# A nanobody against a transcriptional regulator

Target, a transcriptional regulator (possibly a single domain of it): MRELRWASQEGDGIEHLAFEVREDGFQVESVVVGQRYGKSYGLHYEVRCDTQWRTRYARLKIVGAGELELHGDGDGHWRDGHGLMLSAIEGCMDIDIAATPFTNTLPIRRLQLAQGERRSLQVAYISTPDLQVTRVEQAYSCIELGREYRYEGIFRNFTANMKVDEDGLVLDYPTLFTRLPRER

Starting nanobody, numbered sequentially like the target: DVQLVESGGGLVQPGGSLRLSCAASGRTFSIALMGWFRQAPGKAREFVVAINRRGNTIDAVSLEGRFTISRDNAKNTVYLQINSLRPEDTAVYYCASETNNDHDPHLHPKTIDYWGQGTLVTVSS

A model of the two together, with the target as the first chain:
């Protein structure tokens, strides 16, 4: 199990994440203390992936407020914590949690992009602290295999080149997040 | 300064459709994107749908694709098509615009620079 932290460049946000490689996939548990829209918040989240980095479970809980639970079957079918089908995000393979760069690892690892390859995709974007889900178009490009990937947010025309470590976990997300030293 | 004026609100029956308009005037060249929010009685103002200058759109997943935004660049006007109307869609609908871009695709009331005065949509049988 690795433990690592990111600092957010928006306000004084910080994240502590535990990453575990399991026989049946990958699991993370994290806490974020962050600021967004002039509001400080605390977030606890958990994400579980299968061995192909397909998201199978996510749970987000905002301290003193609401929660969101998602179940994915690995083929783009999603249900909430009550078993109700979430047809509006049908076909999305990845989630994107606004509070963290962790979820950028999901498409980076799942897509297995070749050097120089660009691929567009639809993702389930989860805002924080409001926990609103929005279907959005993104693209990822492999700039340097295993080391650097370009993210594109299509709607706002936002781009960033992210550096990643050996597990695909973000080291630097320019303007948004920086990995703190002393990962365990 | 940007001014936003909504129109097209009214009373509709469940299952019906309605088209709202929002005309922008003033310094419209500064608008990066336009969108719609709504506010039901006793509730917070919530995001519905937005469109950027290139015509890309996003919408709230909870609205199940029943809300479609389009724009007419020559008129600086955006439209909201609301289909399969339900009683819970009863709300004041606000046109909104942002002049500064952001990384977060989510639109939140705190990121909005200009609001219209709103137009009421009432869904009743």
């Amino acid at each position: 199990m690795r433990e690592l932290r990111w600092a957010s460049q928006e306000g004084d946000g910080i994240e502590h994440l535990a990453f575990e490689v399991r026989e049946d996939g990958f699991q993370v548990e994290s806490v974020v203390v962050g600021q967004r829209y002039g509001k400080s918040y605390g977030l606890h989240y958990e994400v579980r992936c299968d061995t192909q980095w397909r998201t199978r479970y996510a749970r987000l809980k905002i301290v003193g407020a609401g929660e969101l639970e998602l179940h994915g079957d690995g083929d783009g079918h999603w249900r909430d914590g009550h078993g109700l089908m979430l047809s509006a995000i049908e076909g999305c393979m990845d989630i994107d949690i606004a509070a963290t760069p962790f979820t950028n690892t999901l498409p980076i690892r799942r897509l297995q992009l070749a050097q120089g390859e660009r691929r567009s995709l639809q993702v389930a974007y989860i805002s924080t602290p409001d926990l609103q889900v929005t279907r959005v178009e993104q693209a990822y490009s492999c700039i340097e295999l295993g080391r650097e990937y370009r993210y594109e947010g299509i709607f706002r025309n936002f781009t960033a080149n992210m550096k990643v470590d050996e597990d695909g976990l973000v080291l630097d997300y320019p303007t948004l997040f920086t990995r703190l030293p002393r990962e365990r | 300064d940007v001014q936003l004026v909504e129109s097209g609100g009214g009373l509709v029956q469940p299952g019906g459709s309605l088209r709202l308009s929002c005309a922008a005037s003033g310094r419209t060249f500064s608008i990066a994107l336009m969108g719609w929010f709504r506010q039901a009685p006793g509730k917070a103002r919530e995001f519905v749908v937005a469109i950027n200058r290139r015509g890309n759109t996003i919408d709230a997943v909870s609205l199940e694709g029943r809300f479609t935004i389009s724009r007419d660049n020559a008129k600086n006007t955006v439209y909201l098509q609301i289909n399969s109307l339900r009683p819970e869609d009863t709300a004041v609908y606000y046109c909104a615009s942002e002049t500064n871009n952001d990384h977060d695709p989510h639109l939140h009331p705190k990121t909005i620079d200009y609001w219209g005065q709103g137009t009421l949509v009432t869904v009743s049988s």

All structures here are computed, as is every call on whether binding rises, falls or holds; nothing is measured.

## CDR2 and the middle of CDR3

Under p.Thr57Phe, p.Asp59Val and p.Pro105Tyr, predicted affinity goes down relative to the starting design, which remains the template for further swaps. In CDR2, old and new residues alike only graze the target, position 57 at Phe155 and position 59 at Thr134. In CDR3, Tyr105 keeps the proline's contacts with target Tyr125 and Val136, reaches Gly153 and Phe155, and hydrogen-bonds to Tyr151. These added contacts do not explain the loss.

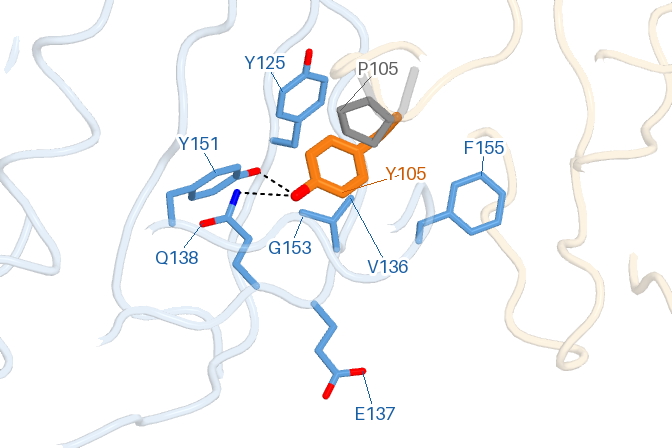
The p.Pro105Tyr swap among target Tyr125, Val136, Tyr151 and Phe155, with the old side chain gray, the new one orange and target residues blue. In every panel, a dashed line is a polar contact in that particular model; the description keeps to bonds found in a majority of the models.

Predicted binding verdict for p.Asp59Pro: much worsened. Asp59 only brushes target Thr134, yet the mutant cannot be placed reliably on the target. Proline restricts the backbone and lacks an amide hydrogen, so it may distort CDR2. The swap is dropped.

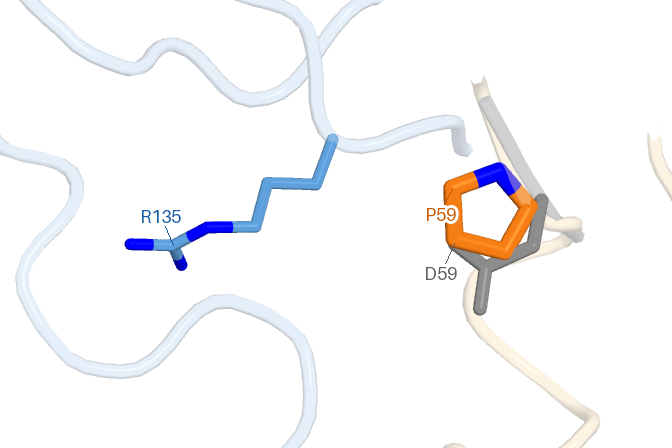
The p.Asp59Pro swap near target Arg135, laid onto the template's pose.

Owing to p.Asn101Asp, p.Leu107Met and p.His108Gly, all in CDR3, the modelled complex weakens sharply, and the template stays. No trustworthy binding mode emerges. In the template, Asn101 hydrogen-bonds to the backbone of target Arg156, Leu107 skims Phe155 and Arg156, and His108 rests against Tyr37. Glycine removes that last side chain and could loosen the loop, but its share of the loss is unknown.

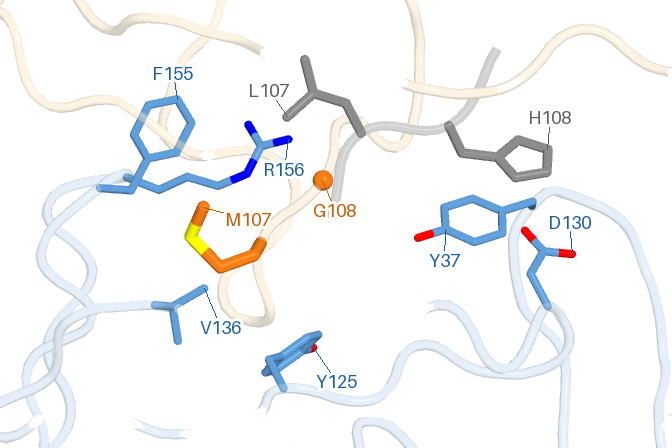
The p.Leu107Met and p.His108Gly swaps near target Tyr37, Phe155 and Arg156, laid onto the template's pose.

After p.Asn52Thr, the binder is expected to show a large loss in affinity relative to the template, so Asn52 stays. This CDR2 residue both lies against target Phe155 and hydrogen-bonds to its backbone. The mutant has no dependable pose, which suggests that the shorter, branched threonine cannot do the amide's job.

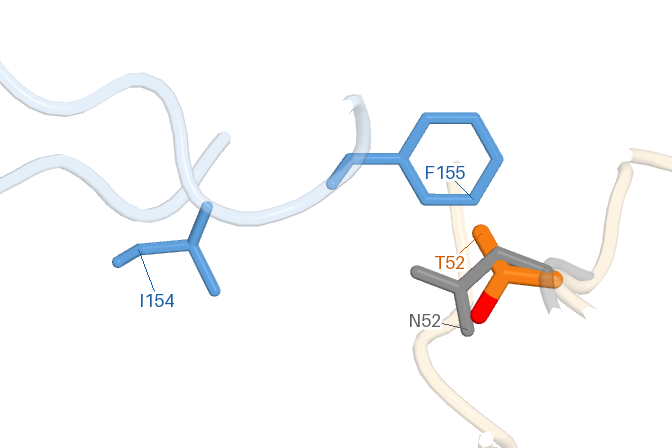
The p.Asn52Thr swap beside target Ile154 and Phe155, laid onto the template's pose.

Under p.His108Ile, computed affinity goes down, and the swap is discarded. His108 sits against the ring of target Tyr37, whereas isoleucine makes only glancing contact with Tyr37, Gln132, Thr134 and Arg156. Other CDR3 contacts shift too: binder Asp102 loses its salt bridge to target Arg36, while binder Pro105 gains target Phe158 and Leu176. The flat histidine ring probably helps seat the loop on Tyr37.

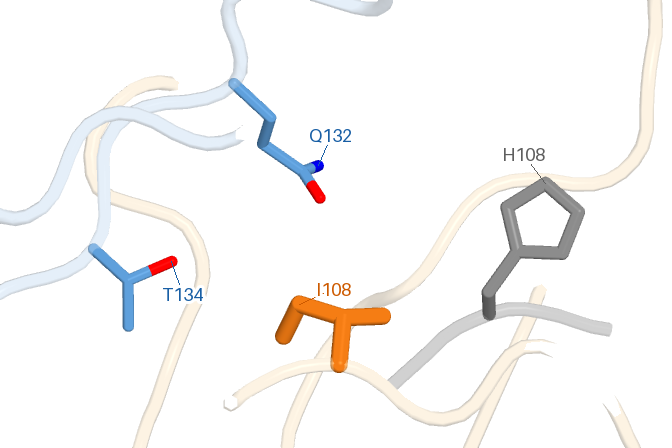
The p.His108Ile swap near target Gln132 and Thr134, with the old binder laid onto the new pose.

## Around target Arg156

Predicted binding verdict for p.Leu33Ile, p.Arg54Asp and p.Asp102Ser: improved. In CDR1, Ile33 keeps target Phe155 but lacks the leucine's contact with Arg156. In CDR2, Arg54's hydrogen bond to the backbone of target Ile154 gives way to a faint touch on Asn157. In CDR3, Ser102 still lies against target Arg156 but gives up the salt bridge to Arg36. Meanwhile, binder Asn100 settles against target Arg156 and hydrogen-bonds to it, backbone included, which may outweigh the losses. No single swap can take the credit, and all three enter the new template.

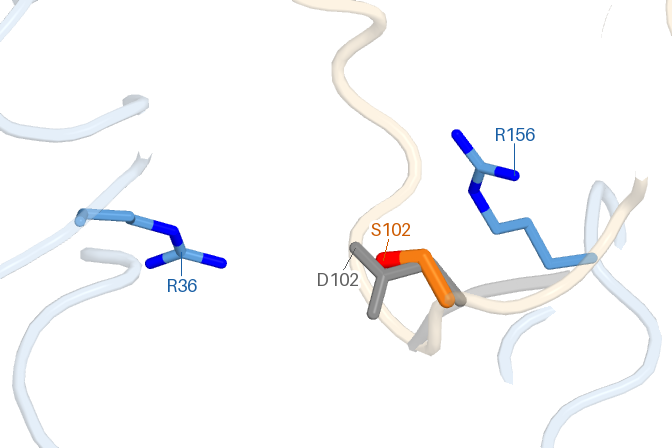
The p.Asp102Ser swap with target Arg36 and Arg156.

Owing to p.Leu107Val, the modelled complex stays about as strong as before. Valine nestles against target Phe155, which leucine only skims, but binder His103 loses a hydrogen bond to target Glu10. The two effects may cancel, and the template keeps leucine.

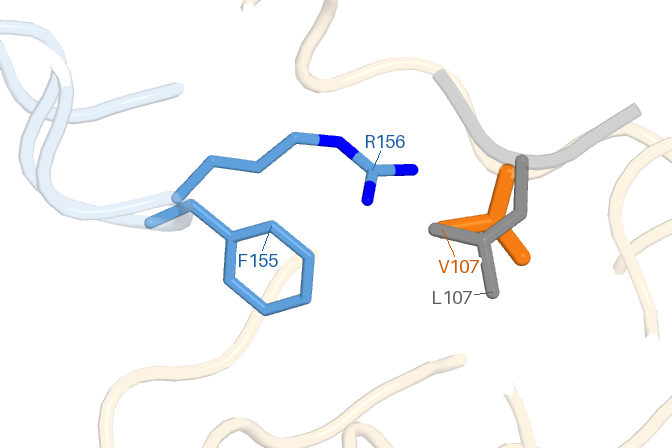
The p.Leu107Val swap beside target Phe155 and Arg156.

After p.Ile58His, p.Ser102Asp and p.Asp104Val, the binder is predicted to show a large loss in affinity, so none is kept. In CDR2, His58 retains target Phe155 and trades Thr134 for Val136. The restored Asp102 touches target Arg156 without regaining its salt bridge. Val104 keeps a backbone hydrogen bond to target Arg156 and leans on Tyr125, but cannot reproduce the aspartate's salt bridge to Arg36 or its hydrogen bonds to Tyr37 and Tyr125. Binder Asn100 also lets go of target Arg156. Putting a nonpolar group among polar partners at 104 is a plausible cause, though it is not isolated.

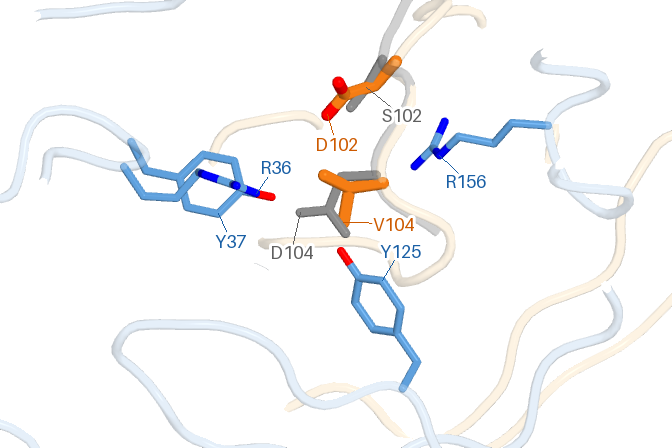
The p.Asp104Val and p.Ser102Asp swaps with target Arg36, Tyr37, Tyr125 and Arg156.

Under p.Glu98Ile, predicted affinity goes up, and the swap joins the template. In CDR3, a salt bridge to target Arg156 is replaced by nonpolar contact with the same residue. New hydrogen bonds follow, from the backbones of binder Thr99 and Ser102 to target Arg156, and from binder Asn101 to target Asn157. Binder Asn100 loses its bond to that arginine's backbone, and framework Val61 loses its contacts with target Ile89 and the Val133 backbone. Arginine has a hydrocarbon stem as well as a charged tip, and isoleucine may suit it by letting the loop's backbone supply the polar partners.

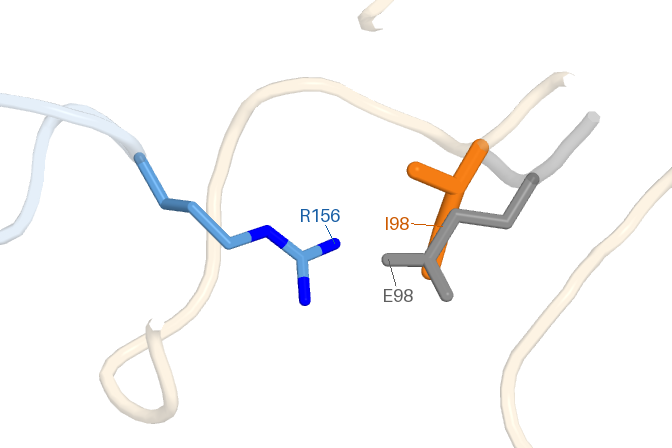
The p.Glu98Ile swap against target Arg156.

## Target Phe155 and its neighbors

Predicted binding verdict for p.Ile33Val, p.Ala50Ser and p.Asn52Gln: much worsened. The mutant finds no convincing position on the target and is set aside. All three sites face target Phe155, with Ile33 and Asn52 close against it and Ala50, in CDR2, at the fringe. Valine shortens one nonpolar contact, serine adds polarity, and glutamine moves the amide farther out. The earlier threonine result makes position 52 a suspect.

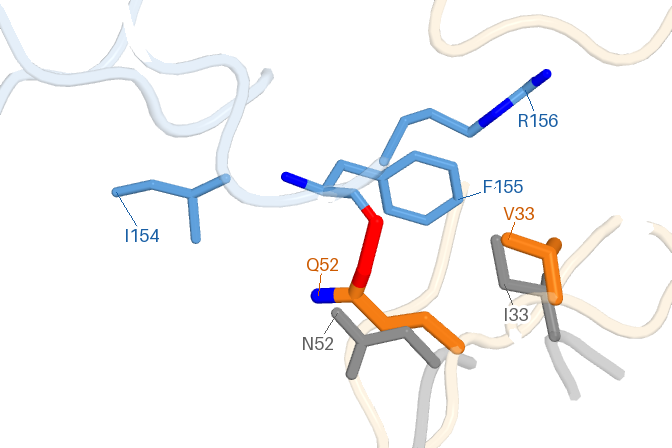
The p.Asn52Gln and p.Ile33Val swaps near target Ile154, Phe155 and Arg156.

Owing to p.Ile98Phe, p.Asn101Thr and p.Pro105Tyr, the computed complex weakens greatly, and the template stands. Phe98 hardly reaches target Arg156, and binder Thr99 loses its backbone bond to that residue. Thr101 exchanges the hydrogen bond to target Asn157 for contact with Phe158. Tyr105 again spreads widely, hydrogen-bonding to target Tyr151 and the backbones of Glu137 and Ile154, while binder Asp104 recovers a salt bridge to target Arg36 that the current template lacks. These gains apparently cannot offset a looser hold on Arg156, or else the loop needs its rigid proline.

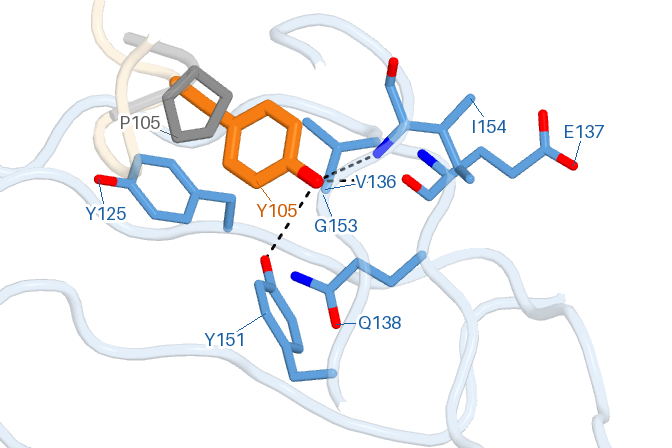
The p.Pro105Tyr swap among target Tyr125, Val136, Glu137, Tyr151 and Ile154.

After p.Asn56Phe, p.Asn100Asp and p.Ser102Leu, the binder is expected to lose affinity relative to the template, and the swaps are dropped. Position 56 in CDR2 stays marginal to target Phe155. Asp100 and Leu102 both lose their predecessors' backbone hydrogen bonds to target Arg156, though the leucine still touches it. Binder Asn101 and His106 form backbone bonds to that arginine instead, but Ile98 slips off it and Ile58 leaves target Thr134. The rearranged loop seems to fit less well.

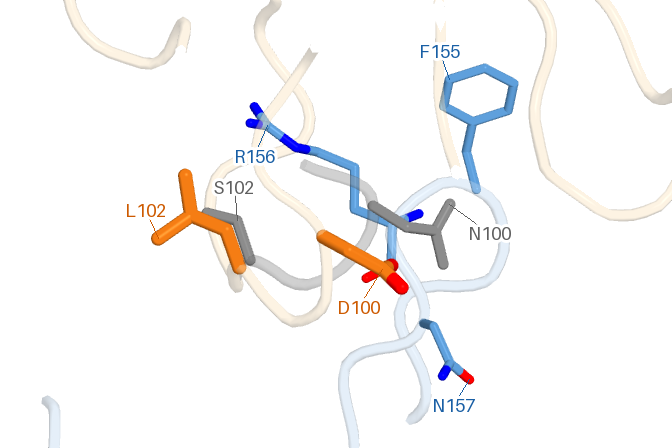
The p.Ser102Leu and p.Asn100Asp swaps beside target Phe155, Arg156 and Asn157.

Under p.Thr57Val, predicted affinity holds steady. The two side chains are similar in shape and both only graze target Phe155, so the hydroxyl appears to matter little. The template keeps threonine.

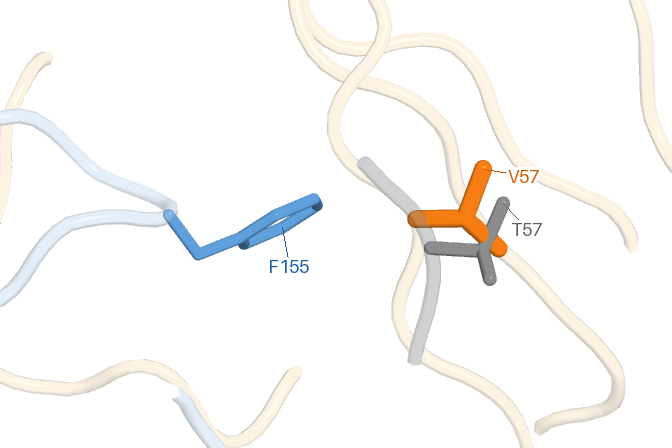
The p.Thr57Val swap near target Phe155.

Predicted binding verdict for p.Asn101Glu: steady. Glutamate preserves the hydrogen bond to target Asn157 and also lies against that residue. A longer, charged side chain seems acceptable here when that bond survives, but it brings no clear benefit and is not adopted.

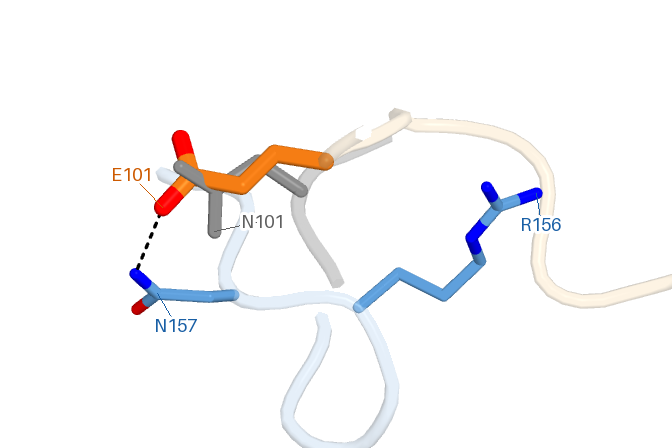
The p.Asn101Glu swap with target Arg156 and Asn157.

## Target Phe155, Arg156 and Tyr37

Owing to p.Ile33Asp, p.Ile58Arg and p.Asp104Leu, the modelled complex weakens severely, leaving no credible pose, and the template is unchanged. Two isoleucines that flank target Phe155 become charged, while the aspartate that hydrogen-bonds to target Tyr37 and Tyr125 becomes nonpolar. Each swap reverses the local chemistry, so any of them could be responsible.

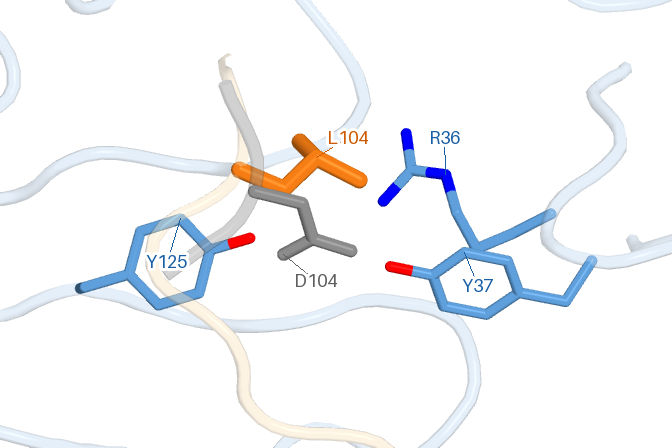
The p.Asp104Leu swap near target Arg36, Tyr37 and Tyr125.

After p.Ile33Leu, p.Ile98Leu and p.Lys110Ser, the binder is predicted to match the template in affinity, and the swaps are not carried forward. Leu33 contacts target Phe155 and Arg156, as Ile33 does in this template, while Leu98 meets Arg156 more lightly than Ile98. Position 110 in CDR3 only skirts target Tyr37 either way. Medium aliphatic side chains appear broadly interchangeable at 33 and 98, at least in this combination.

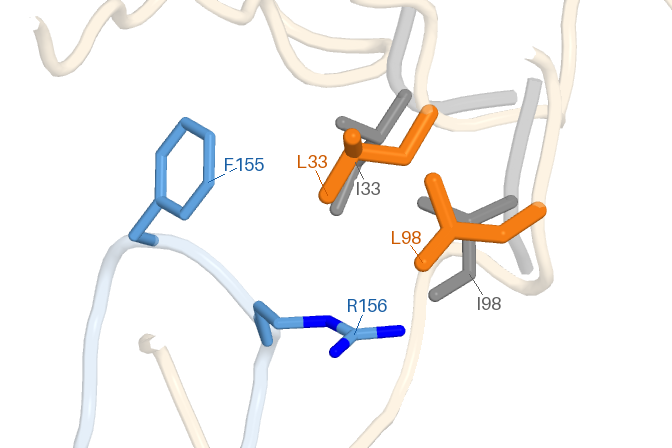
The p.Ile33Leu and p.Ile98Leu swaps beside target Phe155 and Arg156.

Under p.Asn52Glu, computed affinity goes down steeply, and asparagine stays. As with threonine, no reliable complex is obtained. Glutamate is longer and charged, and cannot donate a hydrogen bond. Taken with the other replacements, this suggests that target Phe155 and its backbone call for both the length and the amide of asparagine.

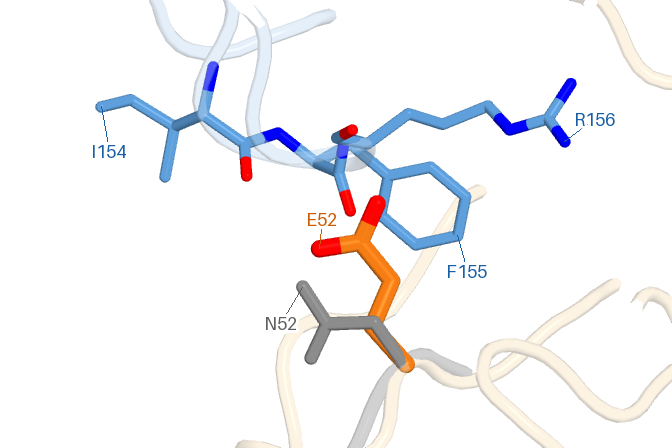
The p.Asn52Glu swap near target Ile154, Phe155 and Arg156, laid onto the template's pose.

Predicted binding verdict for p.Lys110Ser on its own: steady. Lysine and serine both sit at the edge of contact with target Tyr37, so the long, positive side chain seems dispensable. The template keeps lysine.

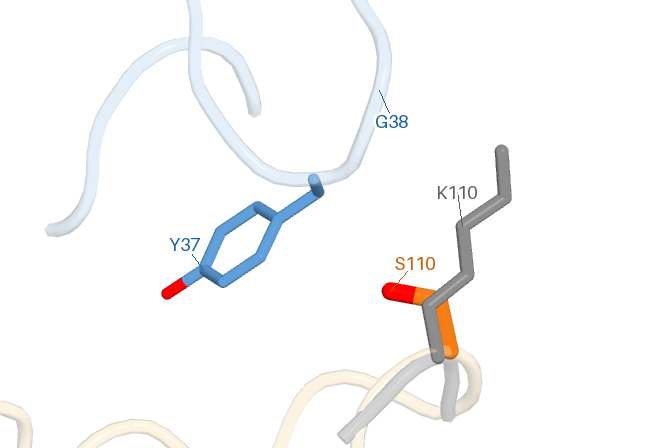
The p.Lys110Ser swap near target Tyr37 and Gly38.

## What the target wants

The best design carries p.Leu33Ile, p.Arg54Asp, p.Glu98Ile and p.Asp102Ser. Its interface is modelled with confidence, and it is predicted to bind far better than the start.

Final nanobody: DVQLVESGGGLVQPGGSLRLSCAASGRTFSIAIMGWFRQAPGKAREFVVAINRDGNTIDAVSLEGRFTISRDNAKNTVYLQINSLRPEDTAVYYCASITNNSHDPHLHPKTIDYWGQGTLVTVSS

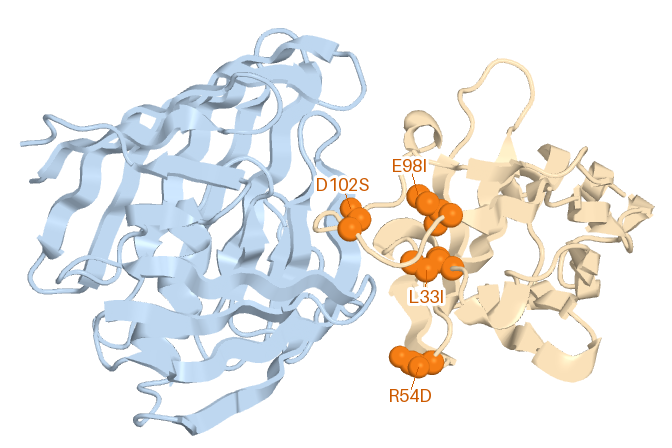
The whole final complex, with the target pale blue, the binder pale orange and side chains that differ from the start as orange spheres.

Around target Phe155, the predictions favor asparagine at binder position 52, with isoleucine or leucine at 33 and isoleucine at 58. At target Arg156, they favor a medium aliphatic residue at 98 over glutamate, together with backbone hydrogen bonds from binder Thr99, Asn100, Ser102 and Asp104. Position 101 takes asparagine or glutamate as a partner for target Asn157.

Farther along CDR3, the favored design keeps Asp104 hydrogen-bonded to target Tyr37 and Tyr125, Pro105 against target Tyr125 and Val136, and the His108 ring against target Tyr37. Binder His103 and His106 hydrogen-bond to target Glu10 and Asp130 respectively, and framework Val61 meets target Ala88 and Val133, though these three are never varied. Binder positions 57, 107 and 110 accept valine, valine and serine respectively with little predicted effect.

The clearest things to avoid are replacing Asn52, putting proline at 59 and putting isoleucine at 108. Nonpolar residues at 104, tyrosine at 105 and charges at 33 or 58 also look unfavorable, but appear only alongside other swaps. Extra contacts and salt bridges do not guarantee a gain: the predictions favor a CDR3 that fits closely around target Arg156, even at the cost of a charge pair.